# Designing a minibinder against a DUF1330 protein

The target is a DUF1330 domain-containing protein from Alteromonadales, and the sequence shown may be one domain of it. The site combines a helical face with neighbouring strands and loops.

Target sequence: MKCYVITNYSVDQNKLDEYLEYTKKATEITTKFGGRLLVASQENQVVEGHPENIIAVIEFDSKEQAQMWYTSEEYTAIKDLRTKVTIAGWLIFSDEFKL

Our 84-residue minibinder starts without a convincing predicted binding mode.

Starting sequence: GKVSFAELIAMSREERREFEAENGIEVDEDEEEDEDEGEKARAKRVFRNWALAQIVLVARARHPNGSKETLREEIRKLVRKFYQ

Predicted structure:
Amino acid sequence: MKCYVITNYSVDQNKLDEYLEYTKKATEITTKFGGRLLVASQENQVVEGHPENIIAVIEFDSKEQAQMWYTSEEYTAIKDLRTKVTIAGWLIFSDEFKL
Amino acid sequence: GKVSFAELIAMSREERREFEAENGIEVDEDEEEDEDEGEKARAKRVFRNWALAQIVLVARARHPNGSKETLREEIRKLVRKFYQ
Repeated sequence: MKCYVITNYSVDQNKLDEYLEYTKKATEITTKFGGRLLVASQENQVVEGHPENIIAVIEFDSKEQAQMWYTSEEYTAIKDLRTKVTIAGWLIFSDEFKL
Repeated sequence: GKVSFAELIAMSREERREFEAENGIEVDEDEEEDEDEGEKARAKRVFRNWALAQIVLVARARHPNGSKETLREEIRKLVRKFYQ
């Protein structure tokens, strides 16, 4: 059963180089753990609410695989870098809808 | 006006290939054998596009009123800095 990592955030404009370093490392690590990027957009049409401007959705083959990625030594090593370069937002795991 | 992320991503295949070659980016675009293999190939392309999307986001933040050529030059510089 697929699991989706859904995240909504904005980037600190004073730390854009550090943000690019994070995205390079995160891309490599996410790919290693089988994550597939389905959505990545900064130009979202806001219909309701006040989300941050960037949304990303990453698909994993299972919640266990998403947890392995998120808690891996590799990703854990860059979580502080992510926190330093992003402004308030959130990241959740959401399972595939099933009947 | 401004050059959107969608417009920069929609570079012609020749422009994109030249850009990737100039900046040392290797691309595996043509691995479609069945649905499962096509899905993996698509996932690889999406990750490359995500990397470019982040670079484009930074380039636009640095040049909010930049011309198409100014943005392309900044993107080339950023790709070279972080992907070489």

Each candidate is built on the current lead and compared with it. Every structure here, and every effect on binding, is a computer model's judgement rather than a measurement.

## Helices 3 and 4 and the target's helical face

We begin with A61->V in binder helix 3, which ranks better. A defined pose emerges, with the valine against target Q13 and L16. Its extra methyl groups probably supply a hydrophobic foothold that alanine cannot, and this becomes the current lead.

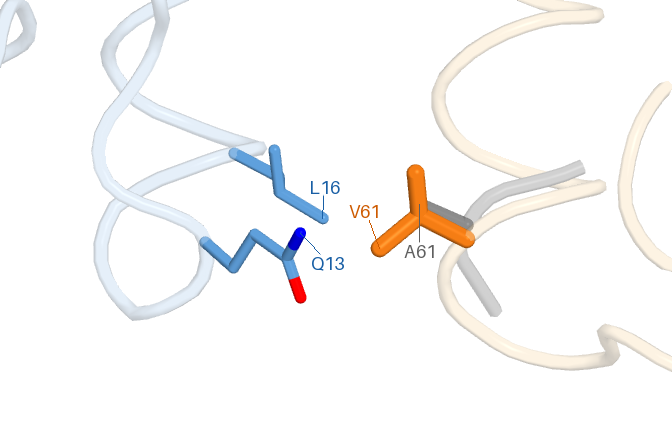
A61->V beside target Q13 and L16, with the old side chain gray, the new one orange and target residues blue. These views use one predicted model apiece and draw its polar contacts as dashes; the text goes by what most predictions agree on, which may be fewer bonds.

One turn back, V58->I ranks worse. Binder V58 rests on target L16 and L20, but with isoleucine the model cannot place the binder reliably. There may be little room for another carbon.

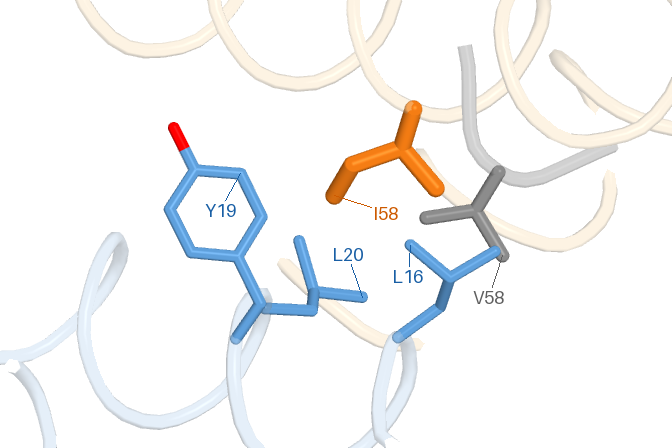
V58->I with target L16, Y19 and L20.

Together, A53->N and V61->R are predicted to be severely damaging. Binder A53 only grazes target Q42, while V61 lies against Q13 and L16, and the pose now becomes uncertain. A long, charged arginine seems ill-suited to the valine's place, though either swap could be responsible.

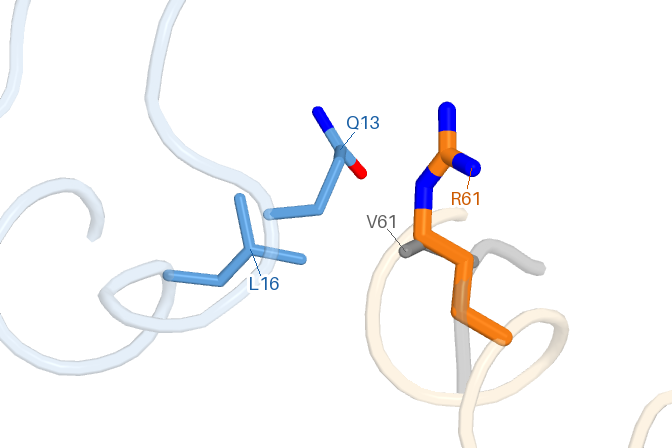
V61->R with target Q13 and L16.

In helix 4, L78->F is predicted to diminish binding sharply. The binder's leucine meets target L20, and with phenylalanine no dependable pose remains. Both are hydrophobic, so the ring's size or shape is the likely problem.

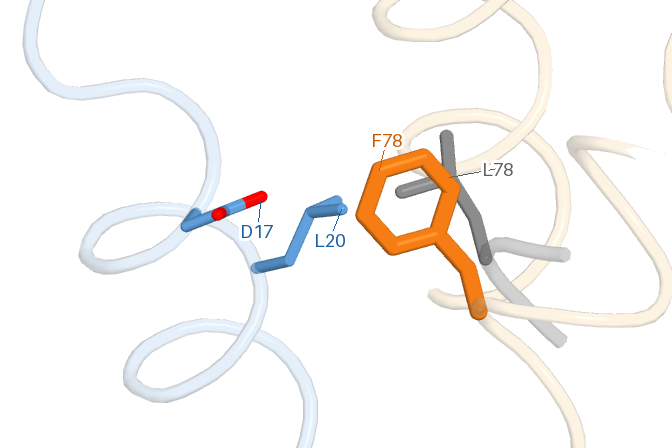
L78->F with target D17 and L20.

With R62->A and F82->H, predicted affinity falls steeply. In the current lead, binder R62 forms a salt bridge with target D17, while F82 covers D17, L20 and E21 and hydrogen-bonds to K24 through its backbone. Removing the charge and making the ring more polar leaves no settled pose, and we cannot divide the blame.

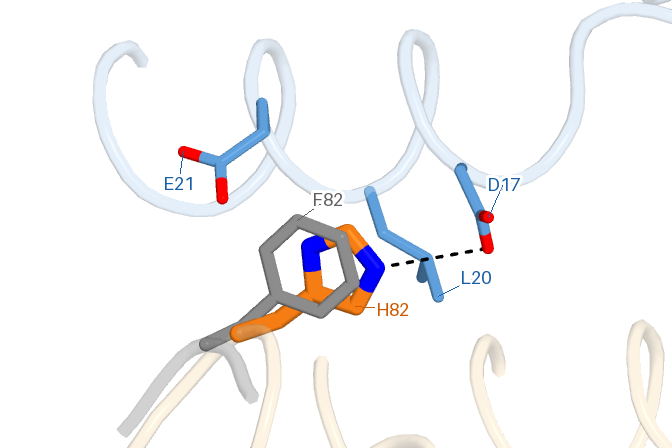
F82->H with target D17, L20 and E21.

## Along helix 3, between the target's strands and helices

The swap W50->T ranks worse. The binder's tryptophan lies on target strand residues L37 and A40. Threonine probably cannot replace that broad surface, and the binder's placement becomes unclear.

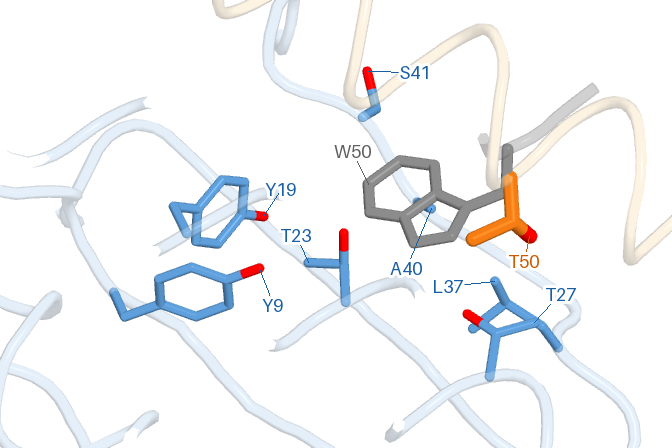
W50->T with target residues including Y19, L37, A40 and S41.

Combining L57->E with F82->N ranks far worse. Binder L57 touches target Q42, and F82 spans D17, L20 and E21. Both hydrophobic side chains turn polar, which plausibly explains why no reliable pose survives, but neither swap is isolated.

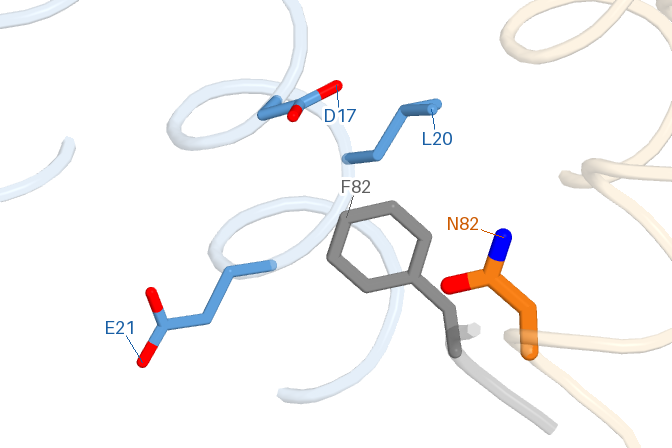
F82->N, laid onto the earlier design's pose, with target D17, L20 and E21.

The pair F47->Y and L57->T is predicted to diminish binding. Binder F47 sits on target T27 and L57 on Q42, and the candidate has no clear pose. The added hydroxyl at 47, the shorter side chain at 57, or both may be at fault.

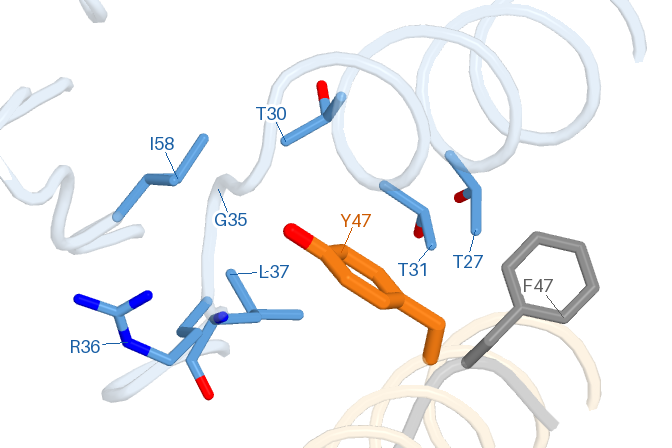
F47->Y with target residues including T27, T30 and L37.

Predicted affinity drops sharply with V58->R. A bulky, charged side chain replaces the binder valine that nestles against target L16 and L20, a probable mismatch with those leucines. The model finds no trustworthy arrangement.

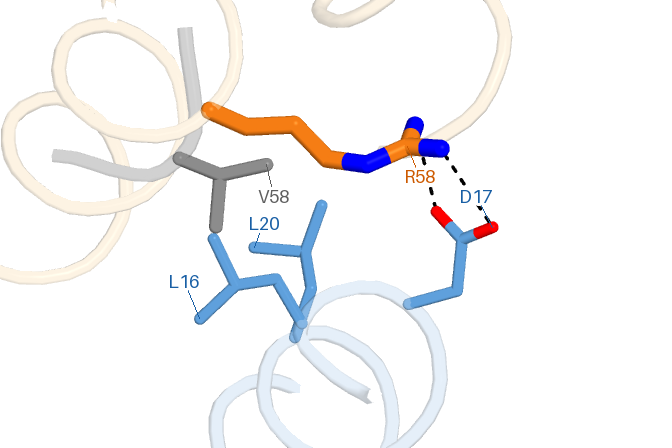
V58->R with target L16, D17 and L20.

The swap L57->Y is predicted to be advantageous. Where the binder's leucine reaches only target Q42, tyrosine also meets V11, Y19 and I54. Its ring appears to fill space between the target's helix and strands, and it joins V61 in the current lead.

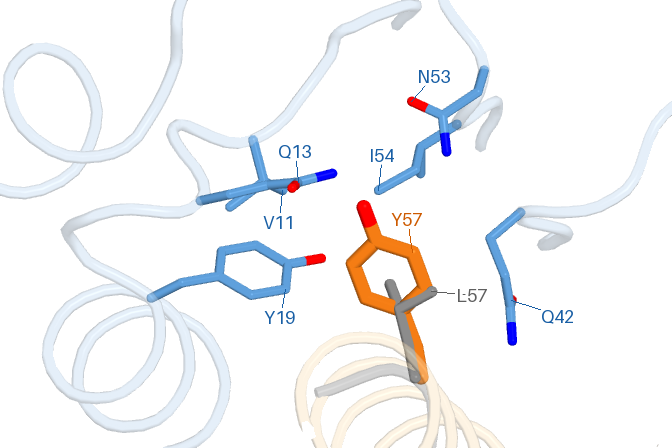
L57->Y with target residues including V11, Y19, Q42 and I54.

At the same position, Y57->Q ranks far worse. Glutamine keeps only target Q42. Elsewhere, binder Q54 loses its hydrogen bond to target Y19, V61 leaves Q13, and R62 leaves L16. The ring thus seems to help seat the surrounding helix too.

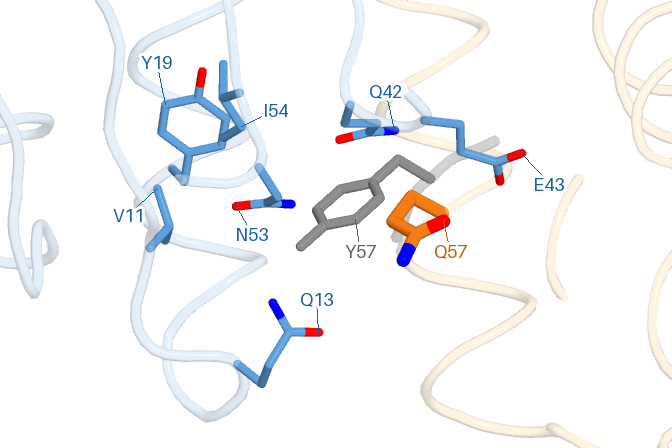
Y57->Q with target residues including V11, Y19, Q42 and I54.

## Around target L37 and the edges of the interface

The pair V46->M and F82->L is predicted to be tolerated, with essentially no change. Binder M46 only brushes target L37, which valine sat against. L82 gives up target D17 and E21 but retains L20 and the backbone hydrogen bond to K24, perhaps the parts that matter most. Gains elsewhere, including binder Y57 hydrogen-bonding to target N53, may offset the losses. Neither swap is kept.

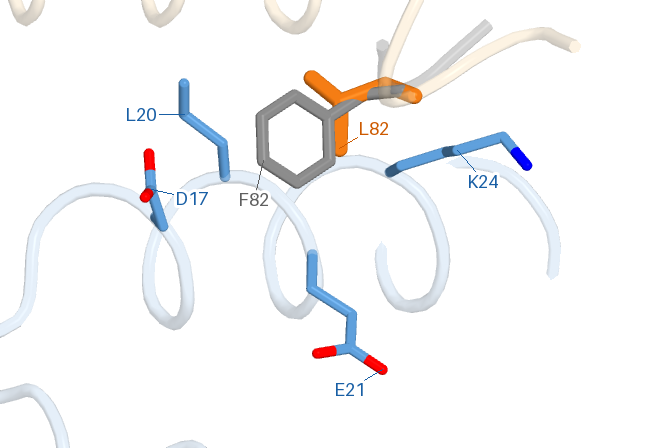
F82->L with target D17, L20, E21 and K24.

On its own, V46->F ranks worse. Like methionine, the ring hardly reaches target L37, and here binder W50 also loses target S41, although binder Q54 gains a hydrogen bond to Q42. The extra bulk may disturb the neighbouring tryptophan.

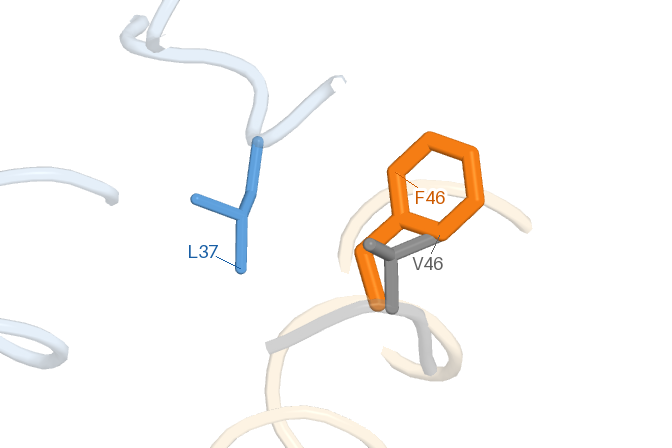
V46->F with target L37.

With A53->F, predicted affinity falls. The binder's alanine makes a backbone hydrogen bond to target Q42, whereas phenylalanine spreads over target A40, S41, Q42 and I54. But binder W50 loses target S41 and I54, and binder I55 loses L20. The new ring seems to compete for the tryptophan's surface, so more contact at one position need not help overall.

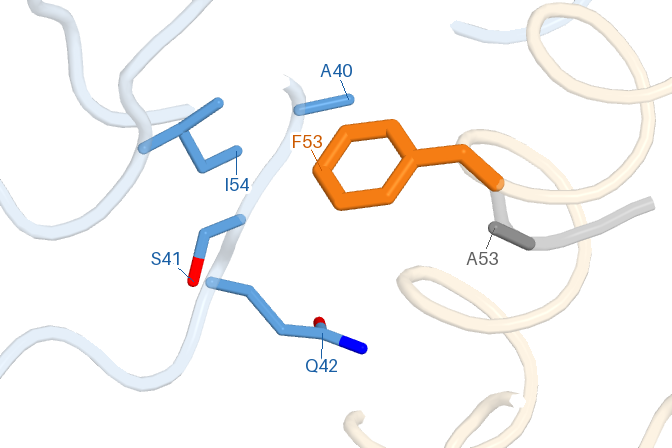
A53->F with target A40, S41, Q42 and I54.

Together, F5->R and F47->M are predicted to boost binding. In binder helix 1, F5 skims target Q42, and arginine makes no lasting target contact. M47 keeps target T27, T30 and L37 while releasing G35 and R36. Binder K44 now reaches target T31 and A51 reaches T27, though A53 loses its hydrogen bond to Q42. Flexible methionine may let the helix settle closer, but the swaps are not tested separately. Both enter the current lead.

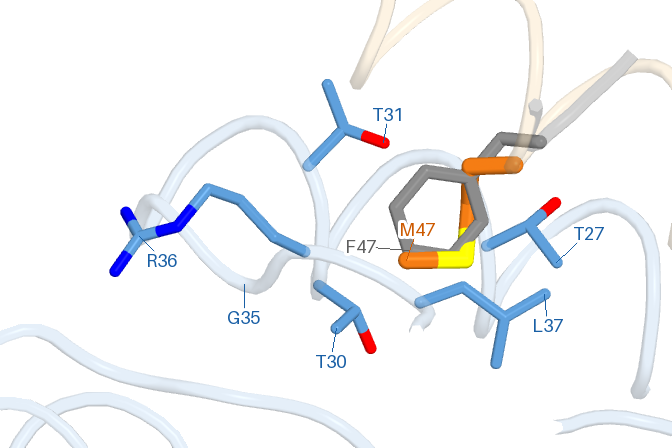
F47->M with target T27, T30, T31, G35, R36 and L37.

## Helix 3 beside target L16

The swap V61->G is predicted to be highly damaging. Glycine scarcely meets target Q13 and L16, and binder Y57 gaining a hydrogen bond to Q13 and contact with Y19 does not compensate. As with alanine at the start, there is probably too little side chain, and glycine also tends to destabilise helices.

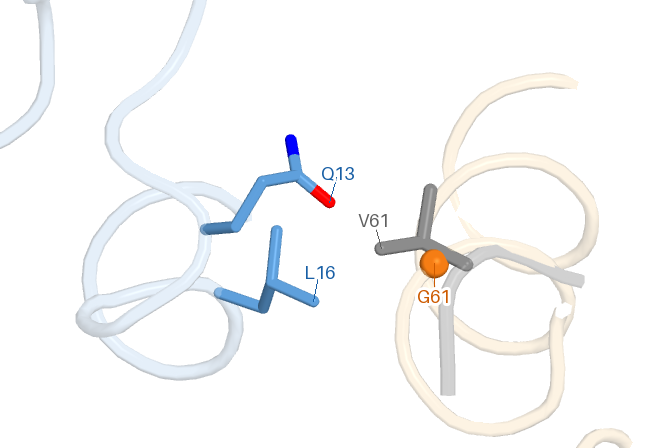
V61->G with target Q13 and L16.

Revisited on the current lead, V58->I ranks far worse. Isoleucine still rests on target L16 and L20, but binder A51 loses target T27 and Y57 loses target I54, while binder A53 and Q54 gain hydrogen bonds to Q42. The extra carbon may shift the helix, although these contacts do not fully explain so large a drop.

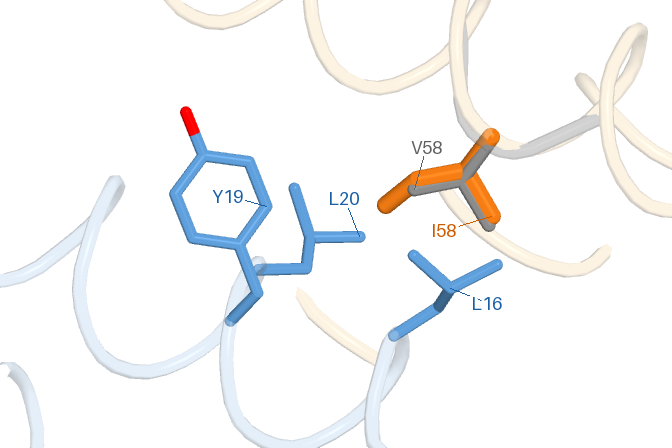
V58->I with target L16, Y19 and L20.

## What this target wants

The best design carries A61->V, L57->Y, F5->R and F47->M. It ranks far better than the start, and its interface is predicted with confidence.

Final sequence: GKVSRAELIAMSREERREFEAENGIEVDEDEEEDEDEGEKARAKRVMRNWALAQIVYVARVRHPNGSKETLREEIRKLVRKFYQ

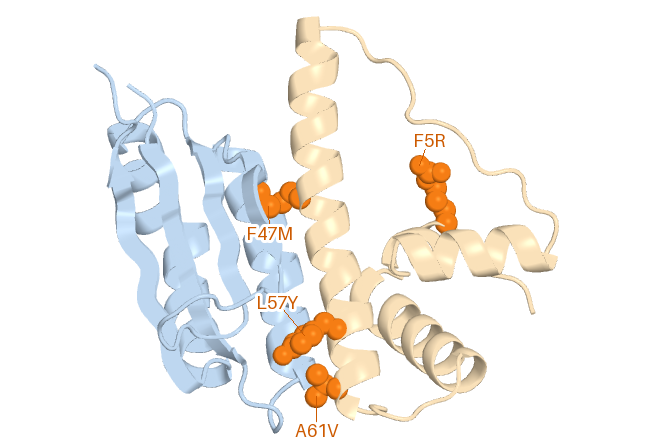
The final complex, with the target pale blue, the binder pale orange and side chains that differ from the start as orange spheres.

The predictions favor a largely hydrophobic face on binder helix 3, with size matched to each position. Large aromatics suit the strand side: W50 over target L37, A40, S41, Q42 and I54, and Y57 against target Q42 and I54, hydrogen-bonding to target N53. Compact valines suit positions 58 and 61, around target L16. Binder M47, which arrives alongside R5, fits against target T27, T30 and L37, with V46 and a small A53 flanking the tryptophan.

Helix 4 adds L78 and F82 over target L20, and leucine at 82 appears tolerable in the one pairing tried. Polar contacts complete the modelled interface, with binder R62 and K81 forming salt bridges to target D17 and binder Q54 hydrogen-bonding to Y19, though none is tested alone.

The predictions argue against phenylalanine at binder positions 46, 53 and 78, against enlarging V58, and against shrinking W50 or V61. Candidates with smaller polar residues at 57, polar residues at 82 or arginine at 61 also rank worse, although most of that evidence comes from paired swaps.